The target was a lipocalin/cytosolic fatty-acid binding domain-containing protein.

Target sequence: MPKLKPLDVKIDPIRCMGDWYVQRQIPAVSAFEKDVHNGKESYTWDELKEKVTVKYTFNRGSHDAPVTTVYQKGWVKSNAGTEWRVAPWLGFFYLPFSLPYYIIDIDTNDYSYMTAAGPSIKGNWLYVMTREKVVEESKIQKMLEVVEKNGFDLSQVATVPHKQD

Starting minibinder: DYREEMKEFLKQLKKLKKKGEKEWVAYAVGIGVGWVNYNVDDMDIKRAKQLIKLVEEFIKENPELTEITVKYLKEIIKALKERIEELEQ

In silico complex, binder last:
């Protein structure tokens, strides 16, 4: 697998805060993220600690299954703002090591979409994310072109269904 | 220090196991595989052997681990052994 590189563009990590709907993914731990529905990443900035609180929620198997919530702490590593580190929270402590979180694509104008990736069990995990739950398929396909240019095998990318209101 | 990080990881994994949270144990070990895969190219033979010993001892000392958890721990050992083979060529 080619080594991932963060996007070589300066961004504002504060503008990455808030909610992101996961539209497409390659899971980090497939045994844990089996048949993901309603995947959502929520980023909150802690001004005092200069850290990101990461909250990831999803349902396994169906829209109505119990919600699984994963917390992580994150911090910006690179001057460009496109390389972060994350450490998972296990309910009463954080794991004692951190992993890279690379922003490989982002809307630098409105921060309306972004794609993140990092190392996993086999290759790299991938989250293709948008601010809106419902987006035109043509927008997703354009984002997937960038994913493919970054060396990902699109046949491994799963669609994340979202419950409609 | 990879050795100390692995020791602390395995200690915390044992605590999580005692709470009976099998899915979270599998999650944590899966993250551990990712961590090893990210760092293995920076390890020398001595370090890789130290980590293998720690993980092998953990598996032996914890016979109640689930099948998937053991599989992931063995993936860590496999990655470290492959690194050793690479460096010995």
């Amino acid at each position: 697998m080619p080594k991932l590189k963060p996007l070589d563009v300066k961004i504002d990590p504060i503008r990455c805060m808030g909610d992101w709907y996961v539209q497409r993914q390659i899971p980090a731990v497939s045994a844990f993220e089996k048949d993901v529905h309603n995947g959502k990443e929520s980023y909150t900035w802690d001004e005092l600690k200069e850290k990101v609180t990461v909250k990831y929620t999803f349902n396994r198997g169906s829209h109505d299954a119990p919600v699984t919530t994963v917390y992580q702490k994150g911090w910006v590593k690179s001057n460009a703002g496109t390389e972060w580190r994350v450490a998972p929270w296990l309910g009463f402590f954080y794991l004692p090591f951190s992993l890279p979180y690379y922003i490989i694509d982002i809307d630098t104008n409105d921060y309306s979409y972004m794609t993140a990736a990092g190392p996993s069990i086999k290759g790299n995990w991938l989250y293709v994310m948008t601010r809106e739950k419902v987006v035109e398929e043509s927008k997703i396909q354009k984002m997937l072109e960038v994913v493919e240019k970054n060396g990902f095998d699109l046949s491994q990318v799963a669609t994340v269904p979202h419950k409609q209101d | 220090d990879y050795r100390e990080e692995m020791k602390e990881f395995l200690k915390q994994l044992k605590k999580l196991k005692k709470k009976g949270e099998k899915e979270w144990v599998a999650y944590a070990v899966g993250i551990g595989v990712g961590w090893v895969n990210y760092n293995v190219d920076d390890m020398d033979i001595k370090r890789a052997k130290q980590l293998i010993k720690l993980v092998e001892e953990f598996i032996k000392e914890n016979p109640e681990l689930t099948e998937i958890t053991v599989k992931y721990l063995k993936e860590i050992i496999k990655a470290l052994k492959e690194r050793i083979e690479e460096l010995e060529q």

All structures and binding effects described here were computed rather than measured.

## Mutant 1: G34A

The predicted effect of G34A on affinity was beneficial, relative to the starting design. In the binder's second helix, G34 had only grazed the target's L99, P119 and S120. The new methyl group rested against S120, and binder Y38 gained contact with target L99. Alanine probably filled a little space while stabilizing the helix. This mutant became the reference.

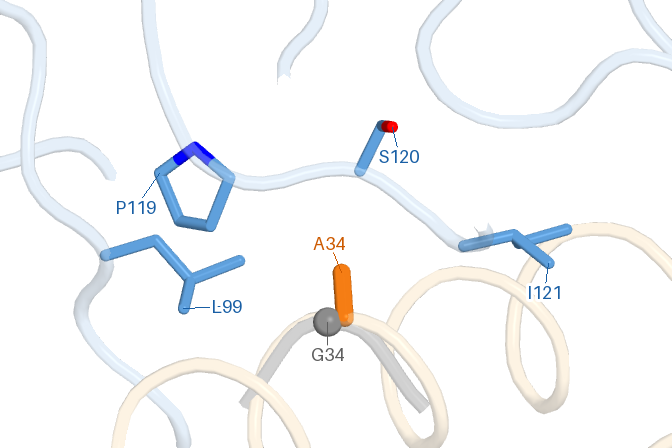
G34A beside target L99, P119, S120 and I121, with the old side chain in gray, the new one in orange and target residues in blue. In every panel, a dashed line is a polar contact in that particular model; only those that persist from model to model count as bonds in the text.

## Mutant 2: Y38P

The Y38P variant was predicted to bind far less tightly than the reference. Y38, further along helix 2, had lain against the target's L99, P100 and P119. The mutant could not be placed reliably on the target, so its contacts were uncertain. Proline removed both the aromatic ring and a backbone hydrogen-bond donor, and either loss could have mattered.

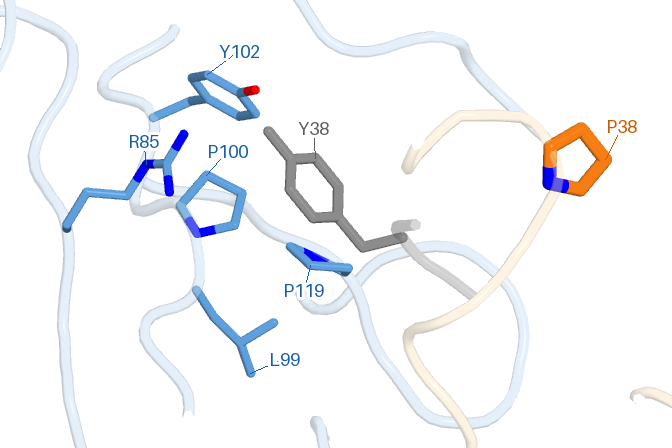
Y38P, overlaid on the earlier design's pose, near target R85, L99, P100, Y102 and P119.

## Mutant 3: A28Y/Y38L

Carrying A28Y/Y38L, the binder was greatly impaired in modelled binding. In helix 2, Y28 reached target P88 and L90 as well as the L95 that alanine had touched, but neighboring binder Y27 lost L90. L38 kept only target P100, giving up L99 and P119. Crowding at 28 and the missing ring at 38 were both plausible causes, and the pair could not distinguish them.

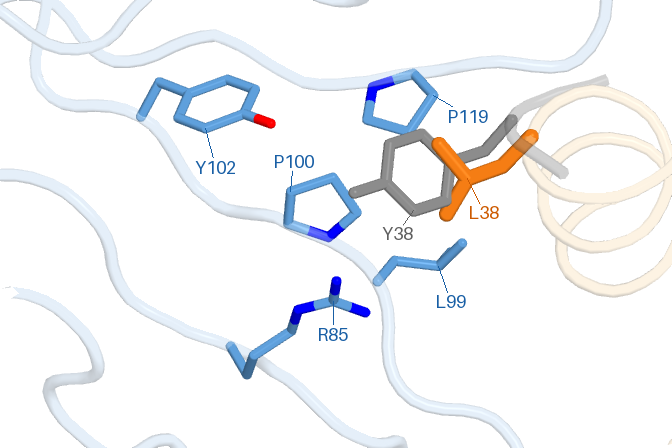
Y38L with target R85, L99, P100, Y102 and P119.

## Mutant 4: Q12M/I31W

Against the target, Q12M/I31W was predicted to perform on par with the reference. In helix 1, methionine traded Q12's contact with target F93 for L95 and P96. In helix 2, W31 kept isoleucine's contacts with target P88 and L95, lost V29, and added V86, A87 and L99. A large hydrophobic residue seemed to fit here, although the two substitutions might have offset each other. Neither was kept.

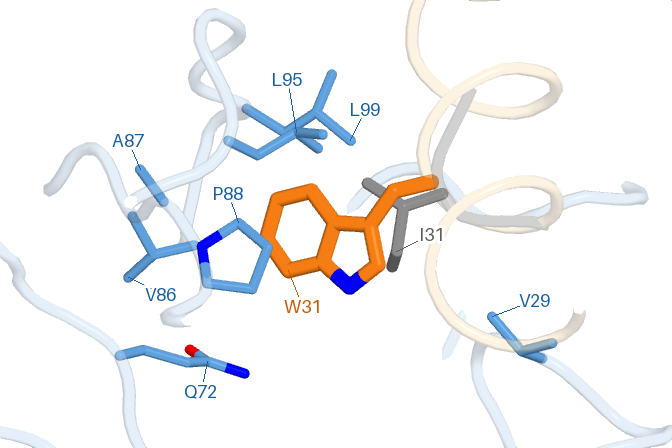
I31W among target V29, Q72, V86, A87, P88, L95 and L99.

## Mutant 5: I31D

With I31D, predicted binding appeared sharply diminished. Aspartate stayed near target L95 and reached L99, but lost V29 and P88. Binder F9 also lost target P96, and Y38 exchanged L99 for R85. Burying a carboxylate among nonpolar side chains costs it favorable interactions with water, which would explain why this site tolerated tryptophan so much better.

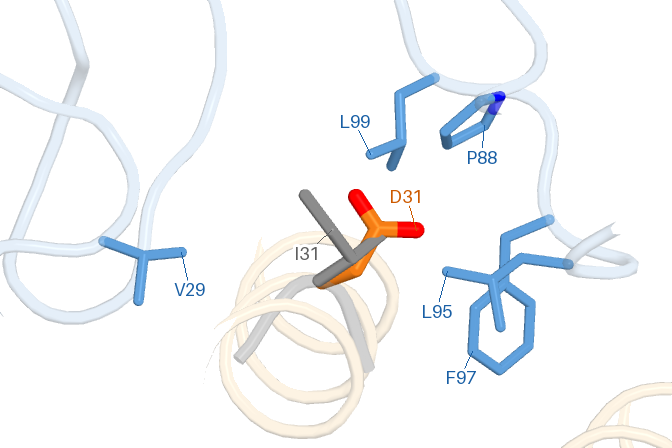
I31D with target V29, P88, L95, F97 and L99.

## Mutant 6: L16R

Honestly, L16R looked like a step backward in predicted binding. L16, in helix 1, had made only light contact with target L90 and F93. Arginine formed a hydrogen bond to the L90 backbone, while binder K19 lost its contact with target F92. The new bond apparently did not pay for bringing a charge up to this hydrophobic loop.

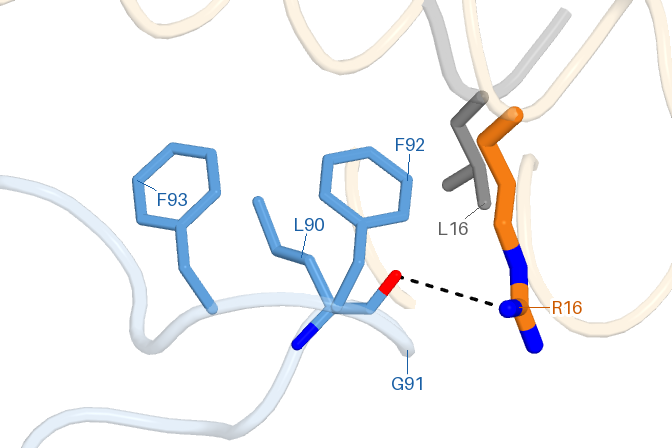
L16R beside target L90, G91, F92 and F93.

## Mutant 7: G32L

The computed effect of G32L on affinity was beneficial. This helix 2 position only brushed target F97, whether glycine or leucine, so direct contact did not explain the gain. Elsewhere, binder F9 picked up target L90 and F93, and K15 reached F92, although Y38 lost L99. Leucine may have steadied its helix and helped seat helix 1. The new reference carried G32L/G34A.

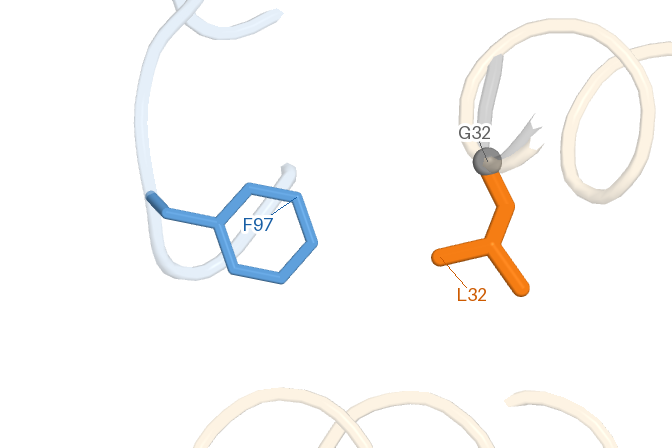
G32L near target F97.

## Mutant 8: A34K/Y38E

The A34K/Y38E variant was expected to bind much less tightly than the reference. K34 extended beyond target S120 to L99, P119 and I121. E38 kept only P100, losing P119 and the hydrogen bond that tyrosine had made to target R85, with no salt bridge in its place. Binder E5 and F9 lost contacts too. Two charges probably suited this largely nonpolar patch poorly, though neither was tested alone.

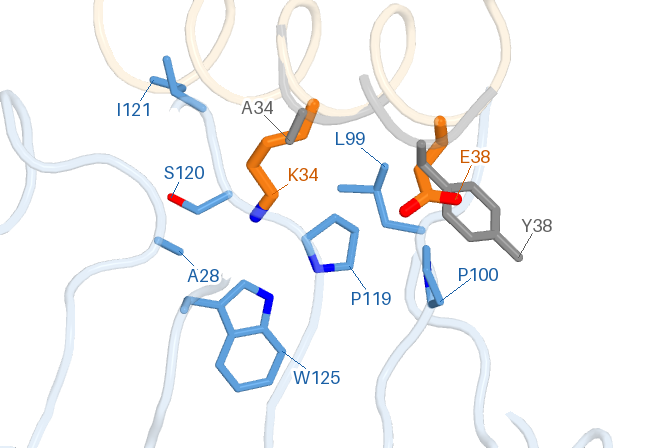
A34K/Y38E with target A28, L99, P100, P119, S120, I121 and W125.

## Mutant 9: F9Y

Carrying F9Y, the binder was impaired in predicted binding. F9, in helix 1, had nestled against target L90, F93, L95 and F97. Tyrosine exchanged F93 for P96, while binder L16 lost target G91 and W24 lost W89 and L90, gaining T68. The extra hydroxyl seemed to disturb the fit along this whole hydrophobic loop.

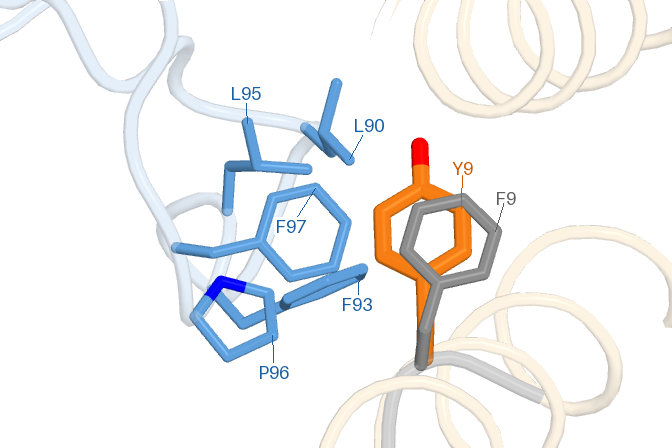
F9Y among target L90, F93, L95, P96 and F97.

## Mutant 10: Y72S

In the models, Y72S bound the target about as well as the reference. Y72, in helix 4, had touched target V29, A31 and I121 and hydrogen-bonded to the A31 backbone. Serine made no lasting contact, which suggested that these interactions contributed little overall, however useful they looked. The reference kept its tyrosine.

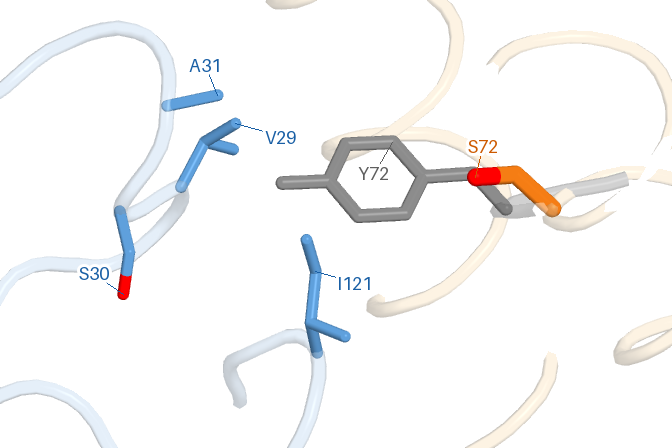
Y72S near target V29, S30, A31 and I121.

## Mutant 11: L13Y

In the presence of L13Y, computed binding appeared greatly diminished. L13 had only skimmed target F93, and tyrosine found no stable contact at all. Its helix 1 neighbors suffered: E5 lost target F97, and F9 lost L90 and F93, despite new contacts along helix 2. The larger ring may have shifted helix 1 within the binder.

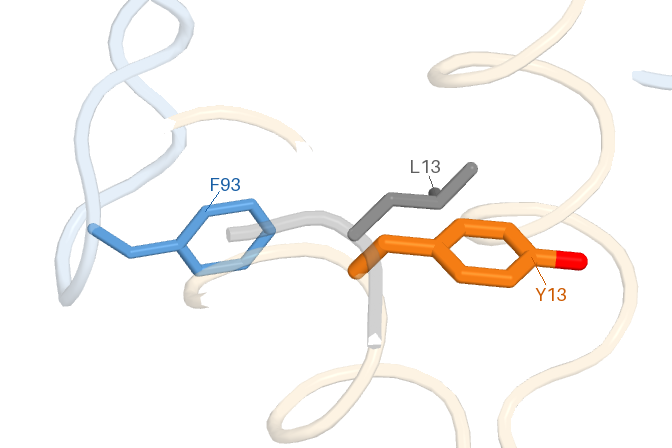
L13Y near target F93.

## Mutant 12: V33A/R47T

Honestly, V33A/R47T looked like an improvement in predicted affinity. In helix 2, A33 retained valine's contact with target I121, while position 47, in helix 3, had no persistent target contact either way. Binder N37 and E75 now leaned against I121, and N37 swapped its hydrogen bond to the I121 backbone for one to G123. The smaller alanine may have let this loop settle closer, but the credit could not be divided. Both substitutions joined the reference.

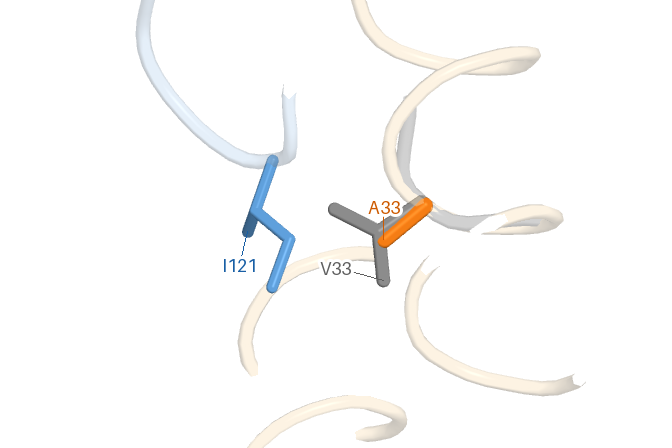
V33A beside target I121.

## Mutant 13: W35I

The predicted effect of W35I on affinity was strongly detrimental. W35, in helix 2, had rested on target F97 and L99. Isoleucine kept both and added L95, yet binder L16 lost target G91, and W24 lost W89 and G91. Touching the same residues was apparently not enough, perhaps because the broad indole also held the binder in position.

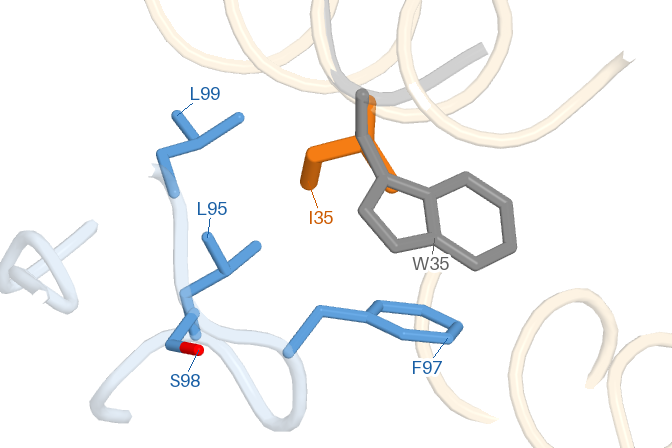
W35I with target L95, F97, S98 and L99.

## Mutant 14: Y38F/E75Y

The Y38F/E75Y variant was predicted to bind about as tightly as the reference. F38 kept target P100 and P119 without the hydrogen bond to R85. In helix 4, Y75 stayed against target I121 and K122 but gave up glutamate's salt bridge to K122, and binder N37 lost its contact with I121. Barring compensation between the substitutions, the ring at 38 seemed more important than its hydroxyl. Neither was carried forward.

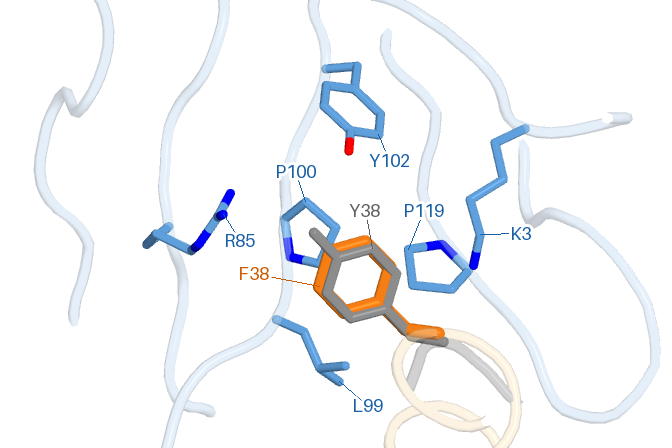
Y38F with target K3, R85, L99, P100, Y102 and P119.

## Mutant 15: E23D/W35L

Carrying E23D/W35L, the binder was severely impaired in modelled binding. In helix 2, D23 preserved glutamate's contact with target F32 and its salt bridge to R60, and L35 still touched F97 and L99. However, binder W24 lost target W89, and N37 lost its hydrogen bond to G123. The resemblance to W35I made the missing indole the likelier cause, without clearing E23D.

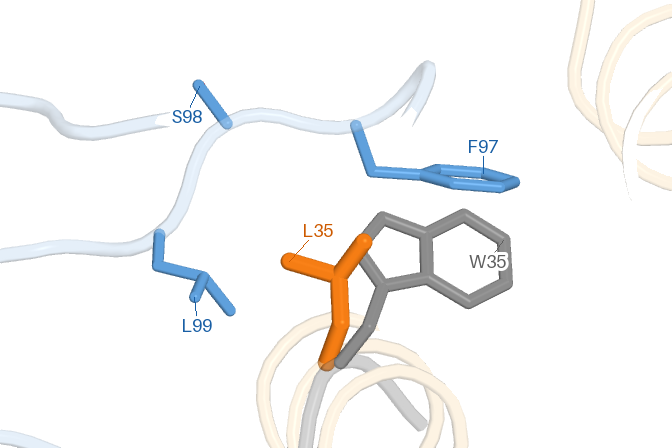
W35L beside target F97, S98 and L99.

## Mutant 16: Y72W

Against the target, Y72W was predicted to perform worse than the reference. Tryptophan kept target I121 but lost V29, A31 and the backbone hydrogen bond, and binder I68 lost A31 as well. Since serine had shed the tyrosine's contacts without a clear penalty, the likelier problem was bulk that displaced helix 4. The substitution was not kept.

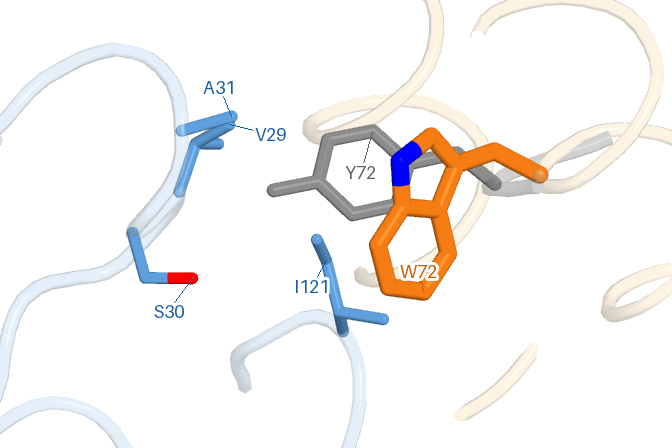
Y72W near target V29, S30, A31 and I121.

## What the predictions favored

The best design carried G32L/V33A/G34A/R47T. It was predicted to bind far better than the starting design, with a confidently modelled interface.

Final sequence: DYREEMKEFLKQLKKLKKKGEKEWVAYAVGILAAWVNYNVDDMDIKTAKQLIKLVEEFIKENPELTEITVKYLKEIIKALKERIEELEQ

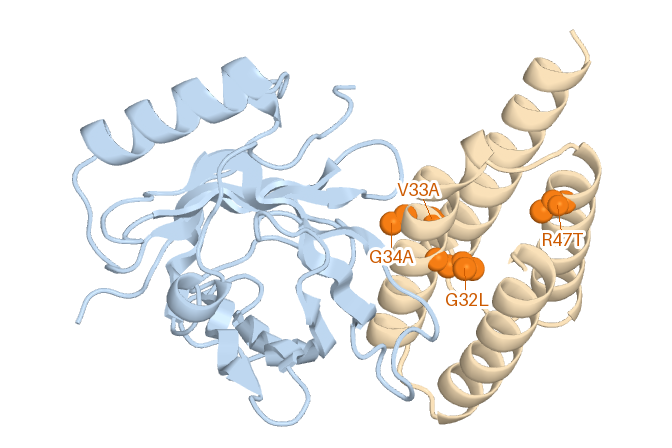
The final complex, with the target in pale blue, the binder in pale orange and side chains that differ from the start as orange spheres.

The predictions favored hydrophobic coverage of the target's stretch from P88 to P100. On the binder, that meant phenylalanine at 9, leucines at 13 and 16, a sizable nonpolar residue at 31, tryptophan at 35 and an aromatic ring at 38. Binder W24 and Y27 extended the interface over target F32, V70 and L90, though neither was varied.

Beside target S120 and I121, the models favored alanine at binder position 34 and, alongside R47T, at 33, with N37 hydrogen-bonding to the loop backbone. Helix-friendly replacements for the glycines at 32 and 34 both helped while adding little direct contact. Binder Y72 and the polar interactions with target R85 and K122 looked more dispensable.

The predictions argued against charges at binder positions 16 and 31, and probably 34 or 38, along with tyrosine at 9 or 13, tryptophan at 72, smaller aliphatic residues at 35 and proline at 38. Extra contacts were a poor guide when they came at the expense of the surrounding hydrophobic fit.